The target is a LysR family transcriptional regulator from Gammaproteobacteria.

Target sequence, possibly one domain of the protein: MDIDALRSFLAFVETGSFTRAAKQINRTQSAFSAQMLKLEDELHVSLFEKEGRNLVLSEAGMSLRAHEEQLVSLHNQAVKQVKLYENKRHLRLGSPEDYND

Starting nanobody, numbered sequentially along the chain: QVQLVESGGGSVQAGGSLRLSCAASGRDFSLYAMAWFRQAPGKERENVAVIYRSGRSTYYAESVKGRFTISRDNAKNTVYLQMNSLKPEDTAVYYCAATRRLTDDYVYESTYDYWGQGTQVTVSS

Modelled complex:
């Protein structure tokens, strides 16, 4: 499951439109559609449905949204934590208490 | 690959009814949006109705709204067009079309990748 496809999926969640989602991530509507079709093929489920004039998420799409939001949050937290180890290492090496004995 | 075969066309007097069927072959029929288009002599082909993947959402051209009903049976890989209160201006070749494309609008011919051969509907006065 391609991370770029998941990011494109979230762009649809934010905008409610394939046209606007594609514009938001600087892709043609055709390229955006192809990414979403590939994602549906990999998962073997429909992620999108029409409700009257509106494009909406299917039940599977809503489940993907919920899990993907958690993945993005965990990713951001992991990056933040890794950067703290770099800072902590530099601070530890420069601590006067580590050298006073 | 999807192959589409229409049936149910024919001749009927004004005020009558016809039911068109479109049998689809291929995998994942439930992932396809389906549509009926028609082409009258000397006119461009136009969208008549669209039914989205699950069958819960439909669209109708204004000229047929309230008279035509599109439906689908995903277990049988079939889409239907029930045509009631037929008028002479409904005379046309009717085409079944299918697409997996994800787009904001399903009324354009260019959206659809797979087409049937068409079935003639003739409505006489």
């Amino acid at each position: 499951m391609d991370i770029d496809a998941l990011r494109s999926f979230l762009a649809f969640v934010e905008t409610g439109s394939f046209t606007r989602a594609a514009k938001q991530i600087n892709r043609t509507q055709s390229a955006f559609s192809a990414q979403m079709l590939k994602l549906e093929d990999e998962l073997h489920v429909s992620l999108f449905e029409k409700e009257g004039r509106n494009l909406v998420l299917s039940e599977a799409g809503m489940s993907l949204r919920a899990h993907e939001e958690q993945l993005v949050s965990l990713h951001n937290q992991a990056v933040k934590q890794v950067k703290l180890y770099e800072n902590k290492r530099h601070l530890r090496l420069g601590s006067p208490e580590d050298y006073n004995d | 690959q999807v192959q589409l075969v229409e049936s149910g066309g024919g001749s009927v007097q004004a005020g009558g009814s016809l039911r068109l069927s479109c049998a689809a072959s291929g995998r994942d029929f439930s992932l396809y949006a389906m549509a009926w288009f028609r082409q009258a002599p000397g006119k461009e082909r136009e969208n008549v109705a669209v039914i989205y993947r699950s069958g819960r959402s439909t669209y109708y051209a204004e000229s047929v709204k309230g008279r035509f009903t599109i439906s689908r049976d995903n277990a049988k890989n079939t889409v239907y067009l029930q045509m009631n209160s037929l008028k002479p201006e409904d005379t046309a070749v009717y085409y079944c079309a299918a697409t997996r494309r994800l787009t904001d609008d399903y009324v354009y011919e260019s959206t659809y990748d797979y087409w049937g051969q068409g079935t003639q509907v003739t409505v006489s006065s």

All structures and outcomes described here are computational predictions, and none is a measurement.

Q: What happens when the binder's Arg100, in CDR3, is mutated to Glu?

A: Predicted affinity is about the same, and the starting design remains the incumbent. Arg100 forms a salt bridge with the target's Asp41, whereas Glu100 only grazes the target's Leu37. Since reversing the charge costs so little, the bridge probably contributes little.

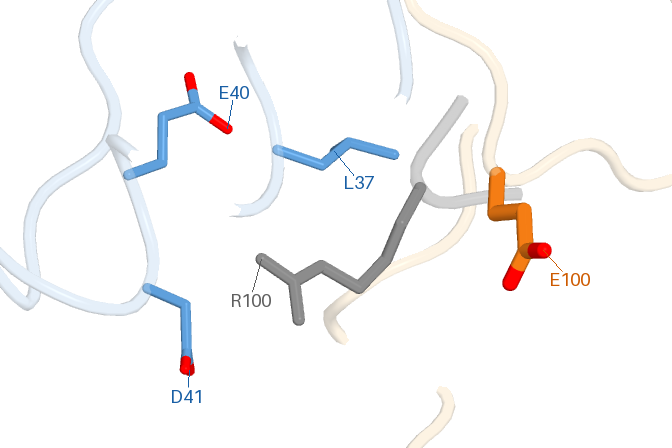
Arg100 to Glu near the target's Leu37, Glu40 and Asp41, with the old side chain in gray, the new one in orange and target residues in blue. Each close-up shows one of several predicted models, with close polar atoms joined by dashes; the text follows the consensus of the predictions, so the two can differ.

Q: How does the binder fare with Tyr52 to Lys in CDR2?

A: It ranks worse, and the mutation is dropped. Tyr52 rests against Glu49 and Lys50 on a target strand, but the variant cannot be placed reliably on the target. Lysine lacks the ring's broad packing surface and could bring a positive charge close to Lys50, either of which might explain the result.

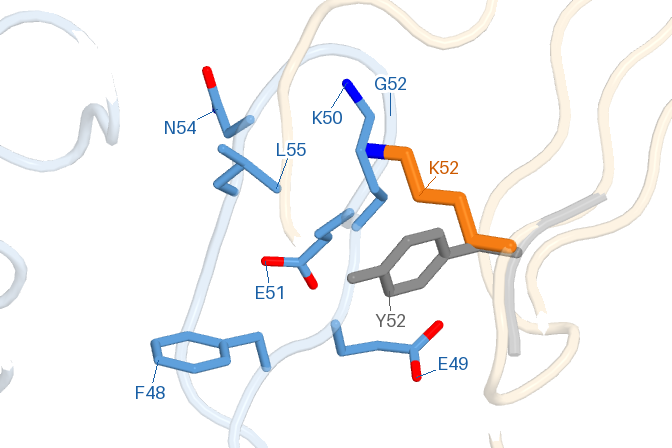
Tyr52 to Lys, overlaid on the earlier design's pose, beside target residues including Glu49, Lys50 and Leu55.

Q: What about the neighbouring CDR2 position, with Arg53 to Tyr?

A: Computed binding goes down, so the arginine stays. The binder's Arg53 makes a salt bridge with the target's Glu40 and a hydrogen bond to its Ser46. Tyrosine cannot supply that charge pairing, a plausible cause, though the variant's position is too uncertain to reveal new contacts.

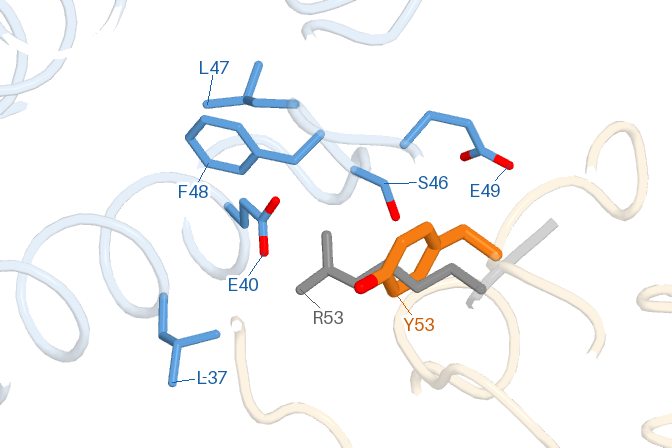
Arg53 to Tyr, with target residues including Leu37, Glu40 and Ser46.

Q: What comes of combining Leu31 to Ile, Ser57 to Thr and Arg100 to Phe, one in each CDR?

A: The combination is expected to hurt and is set aside. In the incumbent, Leu31 lies against the target's Ser46, Ser57 packs against its Lys50 and hydrogen-bonds to that residue's backbone, and Arg100 pairs with its Asp41. The variant has no dependable binding pose, and the loss cannot be assigned to any one mutation.

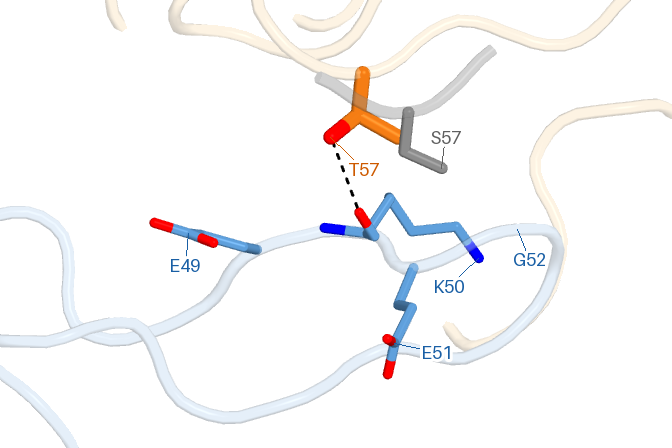
Ser57 to Thr beside the target's Glu49, Lys50, Glu51 and Gly52.

Q: How does the binder respond to Tyr52 to Trp?

A: Predicted affinity is higher, and this variant becomes the incumbent. Trp52 lies against the same target residues as the tyrosine, Glu49 and Lys50. Its larger ring may cover the hydrocarbon parts of those long side chains more fully. A need for flat packing surface would also fit the poorer result with lysine.

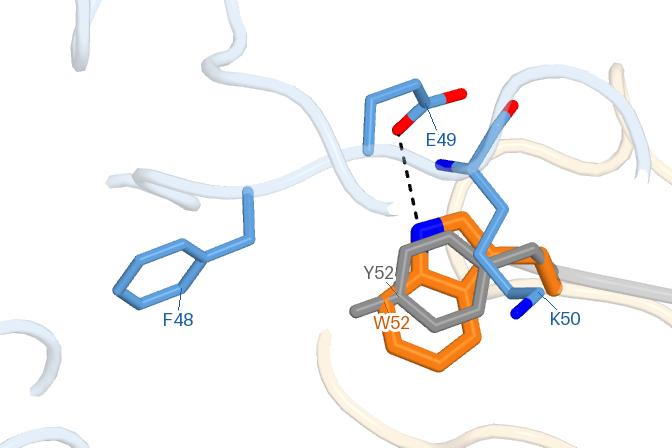
Tyr52 to Trp, with the target's Phe48, Glu49 and Lys50.

Q: What is the effect of Tyr106 to Phe in the binder's CDR3?

A: The variant ranks worse, so Tyr106 is retained. Both rings pack against the target's Lys50, and in the variant the binder's Phe106 and Leu102 also reach the target's Leu55. These contacts do not explain the decline. The hydroxyl may suit the polar surroundings of the lysine, but no hydrogen bond is seen to confirm it.

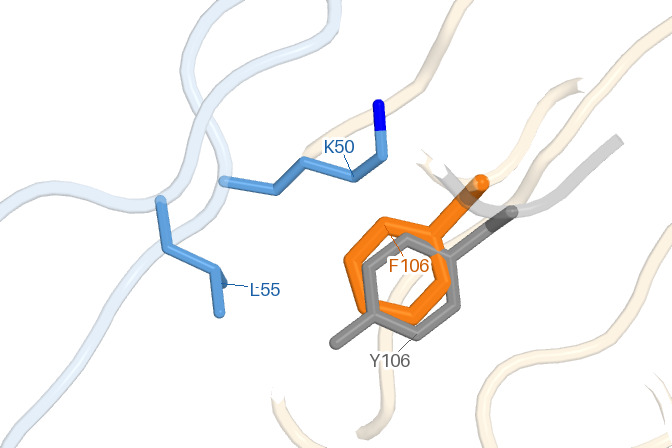
Tyr106 to Phe next to the target's Lys50 and Leu55.

Q: Where does Tyr59 to Gln, in CDR2, leave the binder?

A: Computed binding goes up, and Gln59 joins Trp52 in the new incumbent. Tyr59 only brushes the target's Arg53, while glutamine packs against it and hydrogen-bonds to the target's Lys50. A flexible amide that can accept a hydrogen bond seems well suited to this basic patch. The binder's Leu102 and Tyr106 also gain contact with the target's Leu55.

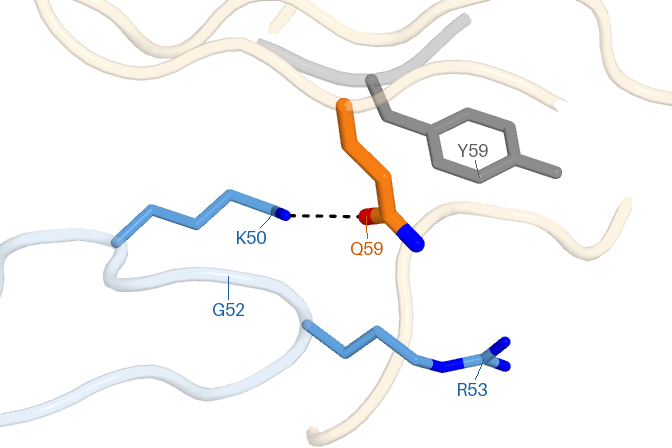
Tyr59 to Gln, with the target's Lys50, Gly52 and Arg53.

Q: What if the binder takes Arg53 to Asn and Arg56 to Leu in CDR2, along with Leu102 to Tyr in CDR3?

A: Predicted affinity is far lower, and none of these is kept. The binder's Arg53 and Arg56 form salt bridges with the target's Glu40 and Glu49, respectively. Both bridges vanish: Asn53 hydrogen-bonds to the target's Ser46, and Leu56 hardly reaches Glu49.

Leu102 occupies a hydrophobic patch formed by the target's Phe18, Met36, Leu37, Phe48 and Leu55. Tyr102 keeps much of this and hydrogen-bonds to Glu40, but loses Met36 and a backbone hydrogen bond to the target's Ser33. The pose shifts, and although the binder's Leu31 picks up the target's Val45 and Ser46, Gln59 loses its bond to the target's Lys50 and Asp104 leaves the target's Ser17. Lost charge pairing and a hydroxyl in the patch are both possible causes that this variant cannot separate.

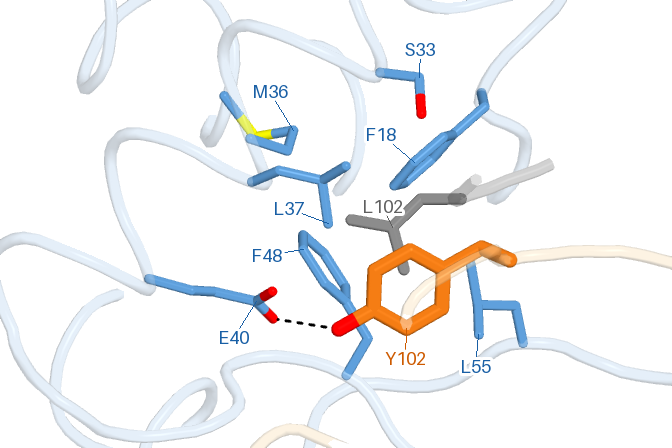
Leu102 to Tyr among target residues including Phe18, Met36, Leu37, Glu40 and Phe48.

Q: What if the binder takes Leu31 to Ile in CDR1, along with Arg101 to Ile and Leu102 to Phe in CDR3?

A: The set is expected to help, and all three pass into the new incumbent. Leu31 has no lasting contact by this stage, whereas Ile31 packs against the target's Leu37. Arg101 only skims the target's Ser33, whereas Ile101 rests on its Ser30. Phe102 holds the target's Phe18, Met36, Leu37 and Phe48, trades packing on Leu55 for Ser33, and adds a backbone hydrogen bond to Gln29 beside the one to Ser33.

Elsewhere, the binder's Asp105 meets the target's Arg53, and Arg100 gives up its bridge to the target's Asp41. Closer nonpolar packing along the target helix is a likely source of the gain, but no single mutation can be credited.

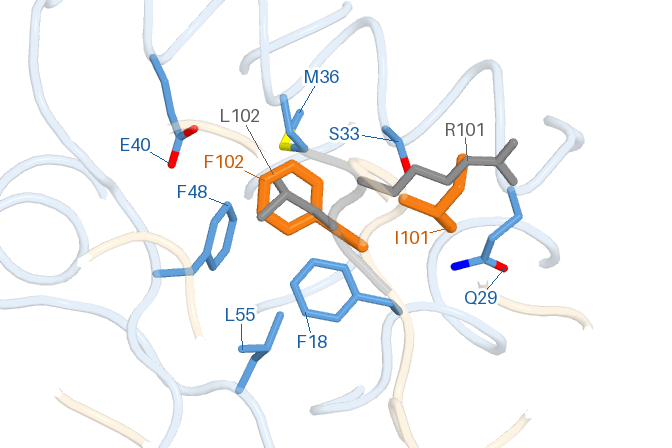
Leu102 to Phe and Arg101 to Ile, with target residues including Phe18, Gln29, Ser33, Met36 and Phe48.

Q: How does Asp104 to Asn play out in the binder's CDR3?

A: Computed binding goes down, and the aspartate stays. Asp104 hydrogen-bonds to the target's Ser17 and Thr19 and to the backbone of Phe18 and Thr19, while packing against Ser17 and Phe18. Asn104 keeps most of these bonds but loses the packing and the Thr19 backbone bond. The binder's Asp105 also stops packing against the target's Arg53. Asp104 appears to cap the start of a target helix, where exposed backbone NH groups tend to prefer a carboxylate to a neutral amide.

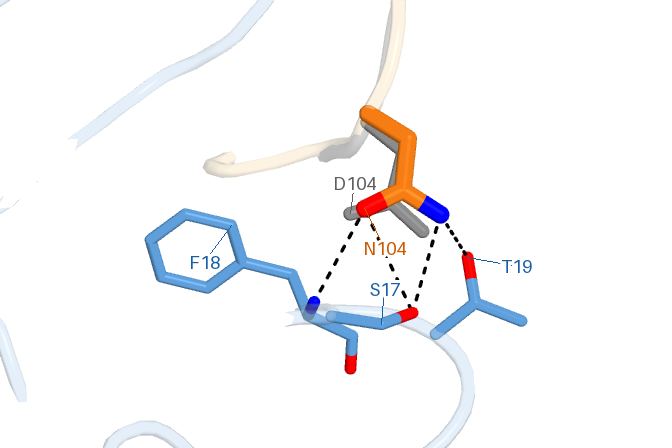
Asp104 to Asn, with the target's Ser17, Phe18 and Thr19.

Q: What follows from Val50 to Met in CDR2, together with Tyr106 to Phe and Val107 to Ala in CDR3?

A: This variant ranks worse, and the incumbent stands. Like the residues they replace, Met50 packs against the target's Lys50, and Phe106 against its Lys50 and Leu55. Ala107 loses valine's faint touch on the target's Arg53, and Asp105 loses its packing there. The binder's Ser54 gains a hydrogen bond to the target's Glu49, and Ile101 and Thr103 reach the target's Gln29, so the contacts offer no clear explanation. Phe106 was unfavorable alone and may contribute here.

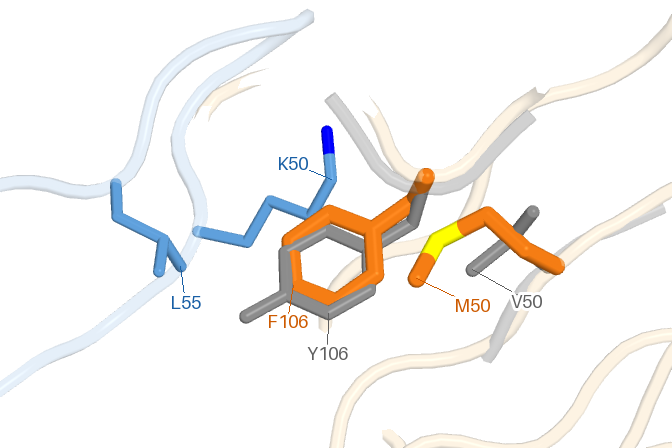
Tyr106 to Phe and Val50 to Met near the target's Lys50 and Leu55.

Q: What does Arg53 to Gly do in the binder's CDR2?

A: Predicted affinity falls steeply, and the mutation is rejected. Glycine removes the side chain that pairs with the target's Glu40, and no reliable pose emerges. Every replacement of this arginine so far has ranked worse, which suggests that the salt bridge anchors CDR2. Glycine may also loosen the loop.

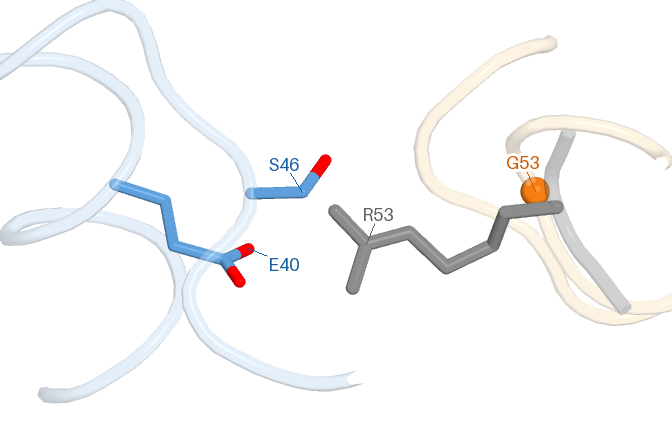
Arg53 to Gly, with the target's Glu40 and Ser46.

Q: How does the binder do with Ser57 to Asp in CDR2?

A: Computed binding is about level, so the incumbent is unchanged. Asp57 reproduces serine's packing against the target's Lys50 and its hydrogen bond to that backbone, and the new charge forms no salt bridge. The binder's Asp105 loses its packing on the target's Arg53, apparently at little cost.

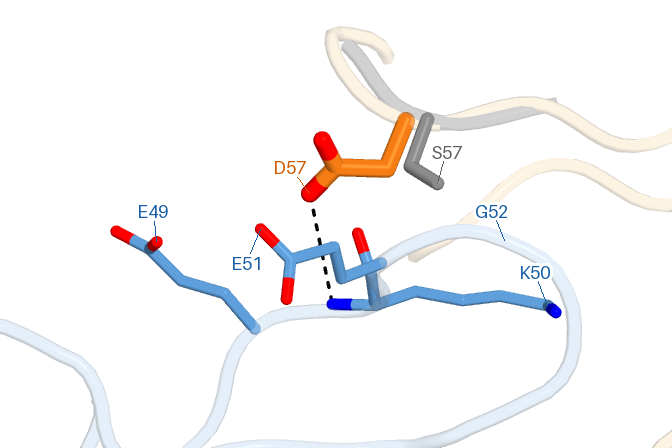
Ser57 to Asp beside the target's Glu49, Lys50, Glu51 and Gly52.

Q: And with Ser57 to Ala?

A: It ranks about the same, and serine is kept. Ala57 still packs against the target's Lys50 but cannot make the side-chain hydrogen bond to its backbone, and Asp105 again loses its packing. That hydrogen bond therefore seems dispensable.

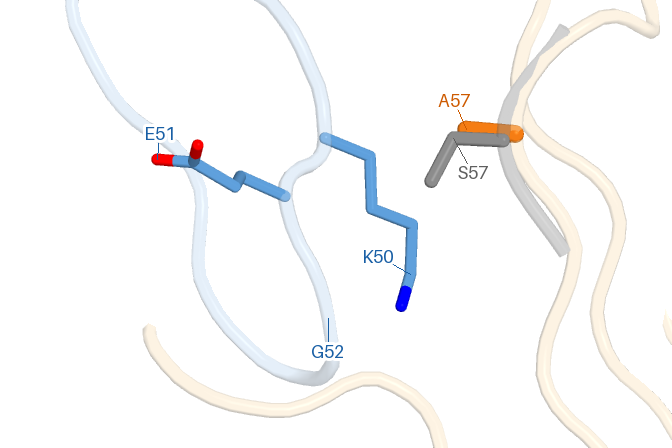
Ser57 to Ala beside the target's Lys50, Glu51 and Gly52.

Q: What is the result of Phe102 to Ser in the binder's CDR3?

A: Computed binding goes down sharply, so Phe102 remains. Serine still touches the target's Phe18 and Phe48 and keeps the backbone bond to Ser33, but loses Met36, Leu37, the packing on Ser33 and the bond to Gln29. The binder's Ile31, Trp52 and Arg53 also lose their holds on the target's Leu37, Leu55 and Glu40, respectively. Polar contacts gained with the target's Gln29, Asp41 and Ser46 do not compensate. A small polar residue probably leaves the hydrophobic patch underfilled and unsettles the neighbouring loops.

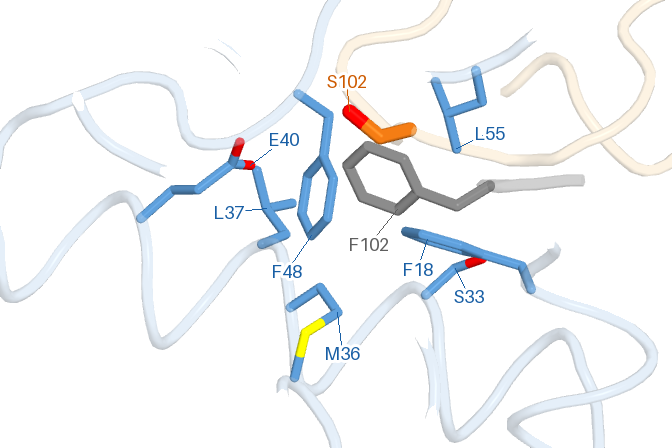
Phe102 to Ser among target residues including Phe18, Ser33, Met36, Leu37 and Phe48.

Q: What happens with Trp52 to Phe in CDR2?

A: The mutation is expected to hurt and is not adopted. Both rings touch the target's Glu49, Lys50 and Leu55. The binder's Asp105 loses its packing, but that also happened in neutral variants, so the contacts do not settle the cause. Tryptophan's advantage over both tyrosine and phenylalanine suggests that ring area matters.

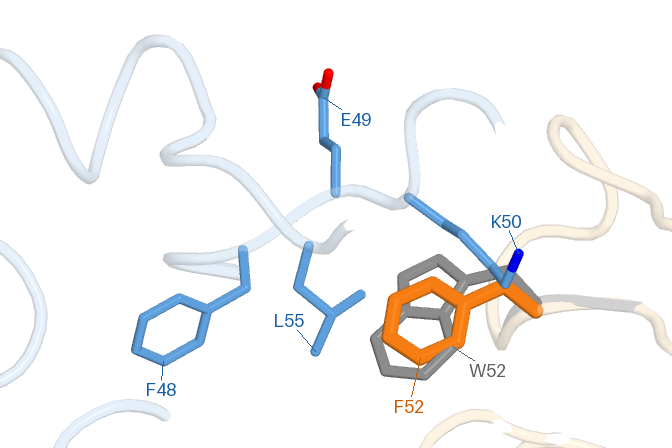
Trp52 to Phe, with the target's Phe48, Glu49, Lys50 and Leu55.

The best design overall carries Leu31 to Ile, Tyr52 to Trp, Tyr59 to Gln, Arg101 to Ile and Leu102 to Phe. It ranks far better than the start, and its interface is predicted with confidence.

Final sequence: QVQLVESGGGSVQAGGSLRLSCAASGRDFSIYAMAWFRQAPGKERENVAVIWRSGRSTQYAESVKGRFTISRDNAKNTVYLQMNSLKPEDTAVYYCAATRIFTDDYVYESTYDYWGQGTQVTVSS

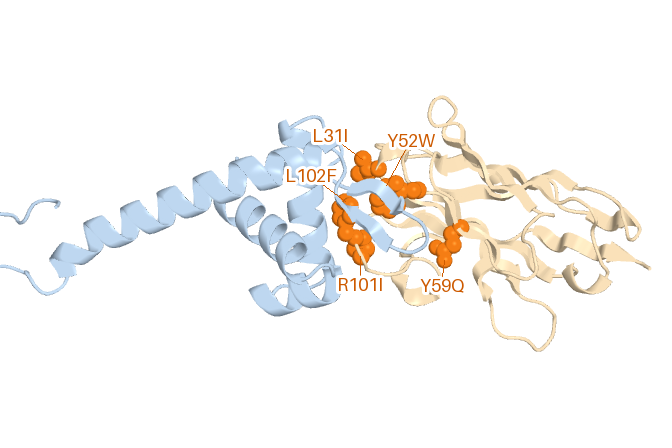
The whole final complex, with the target in pale blue, the binder in pale orange and side chains that differ from the start as orange spheres.

Q: What does this target want from a binder?

A: The predictions favor a large hydrophobic side chain at binder position 102, filling the patch around the target's Phe18, Met36, Leu37 and Phe48. The best design uses Phe there, supported by Ile31 and Ile101, which arrived with it. They also favor the binder's Arg53 opposite the target's Glu40, and Asp104 against the target's Ser17 to Thr19. Around the target's Lys50, they prefer Trp52's broad ring, Gln59's amide and Tyr106 with its hydroxyl. The binder's Arg56 and Asp105 form salt bridges with the target's Glu49 and Arg53, though neither was tested alone.

Position 57 tolerates Ser, Asp or Ala, and position 100 tolerated charge reversal in the starting design. The changes the predictions argue against are a small polar residue at 102, loss of the charge at 53 or 104, lysine or a smaller ring at 52, and phenylalanine at 106.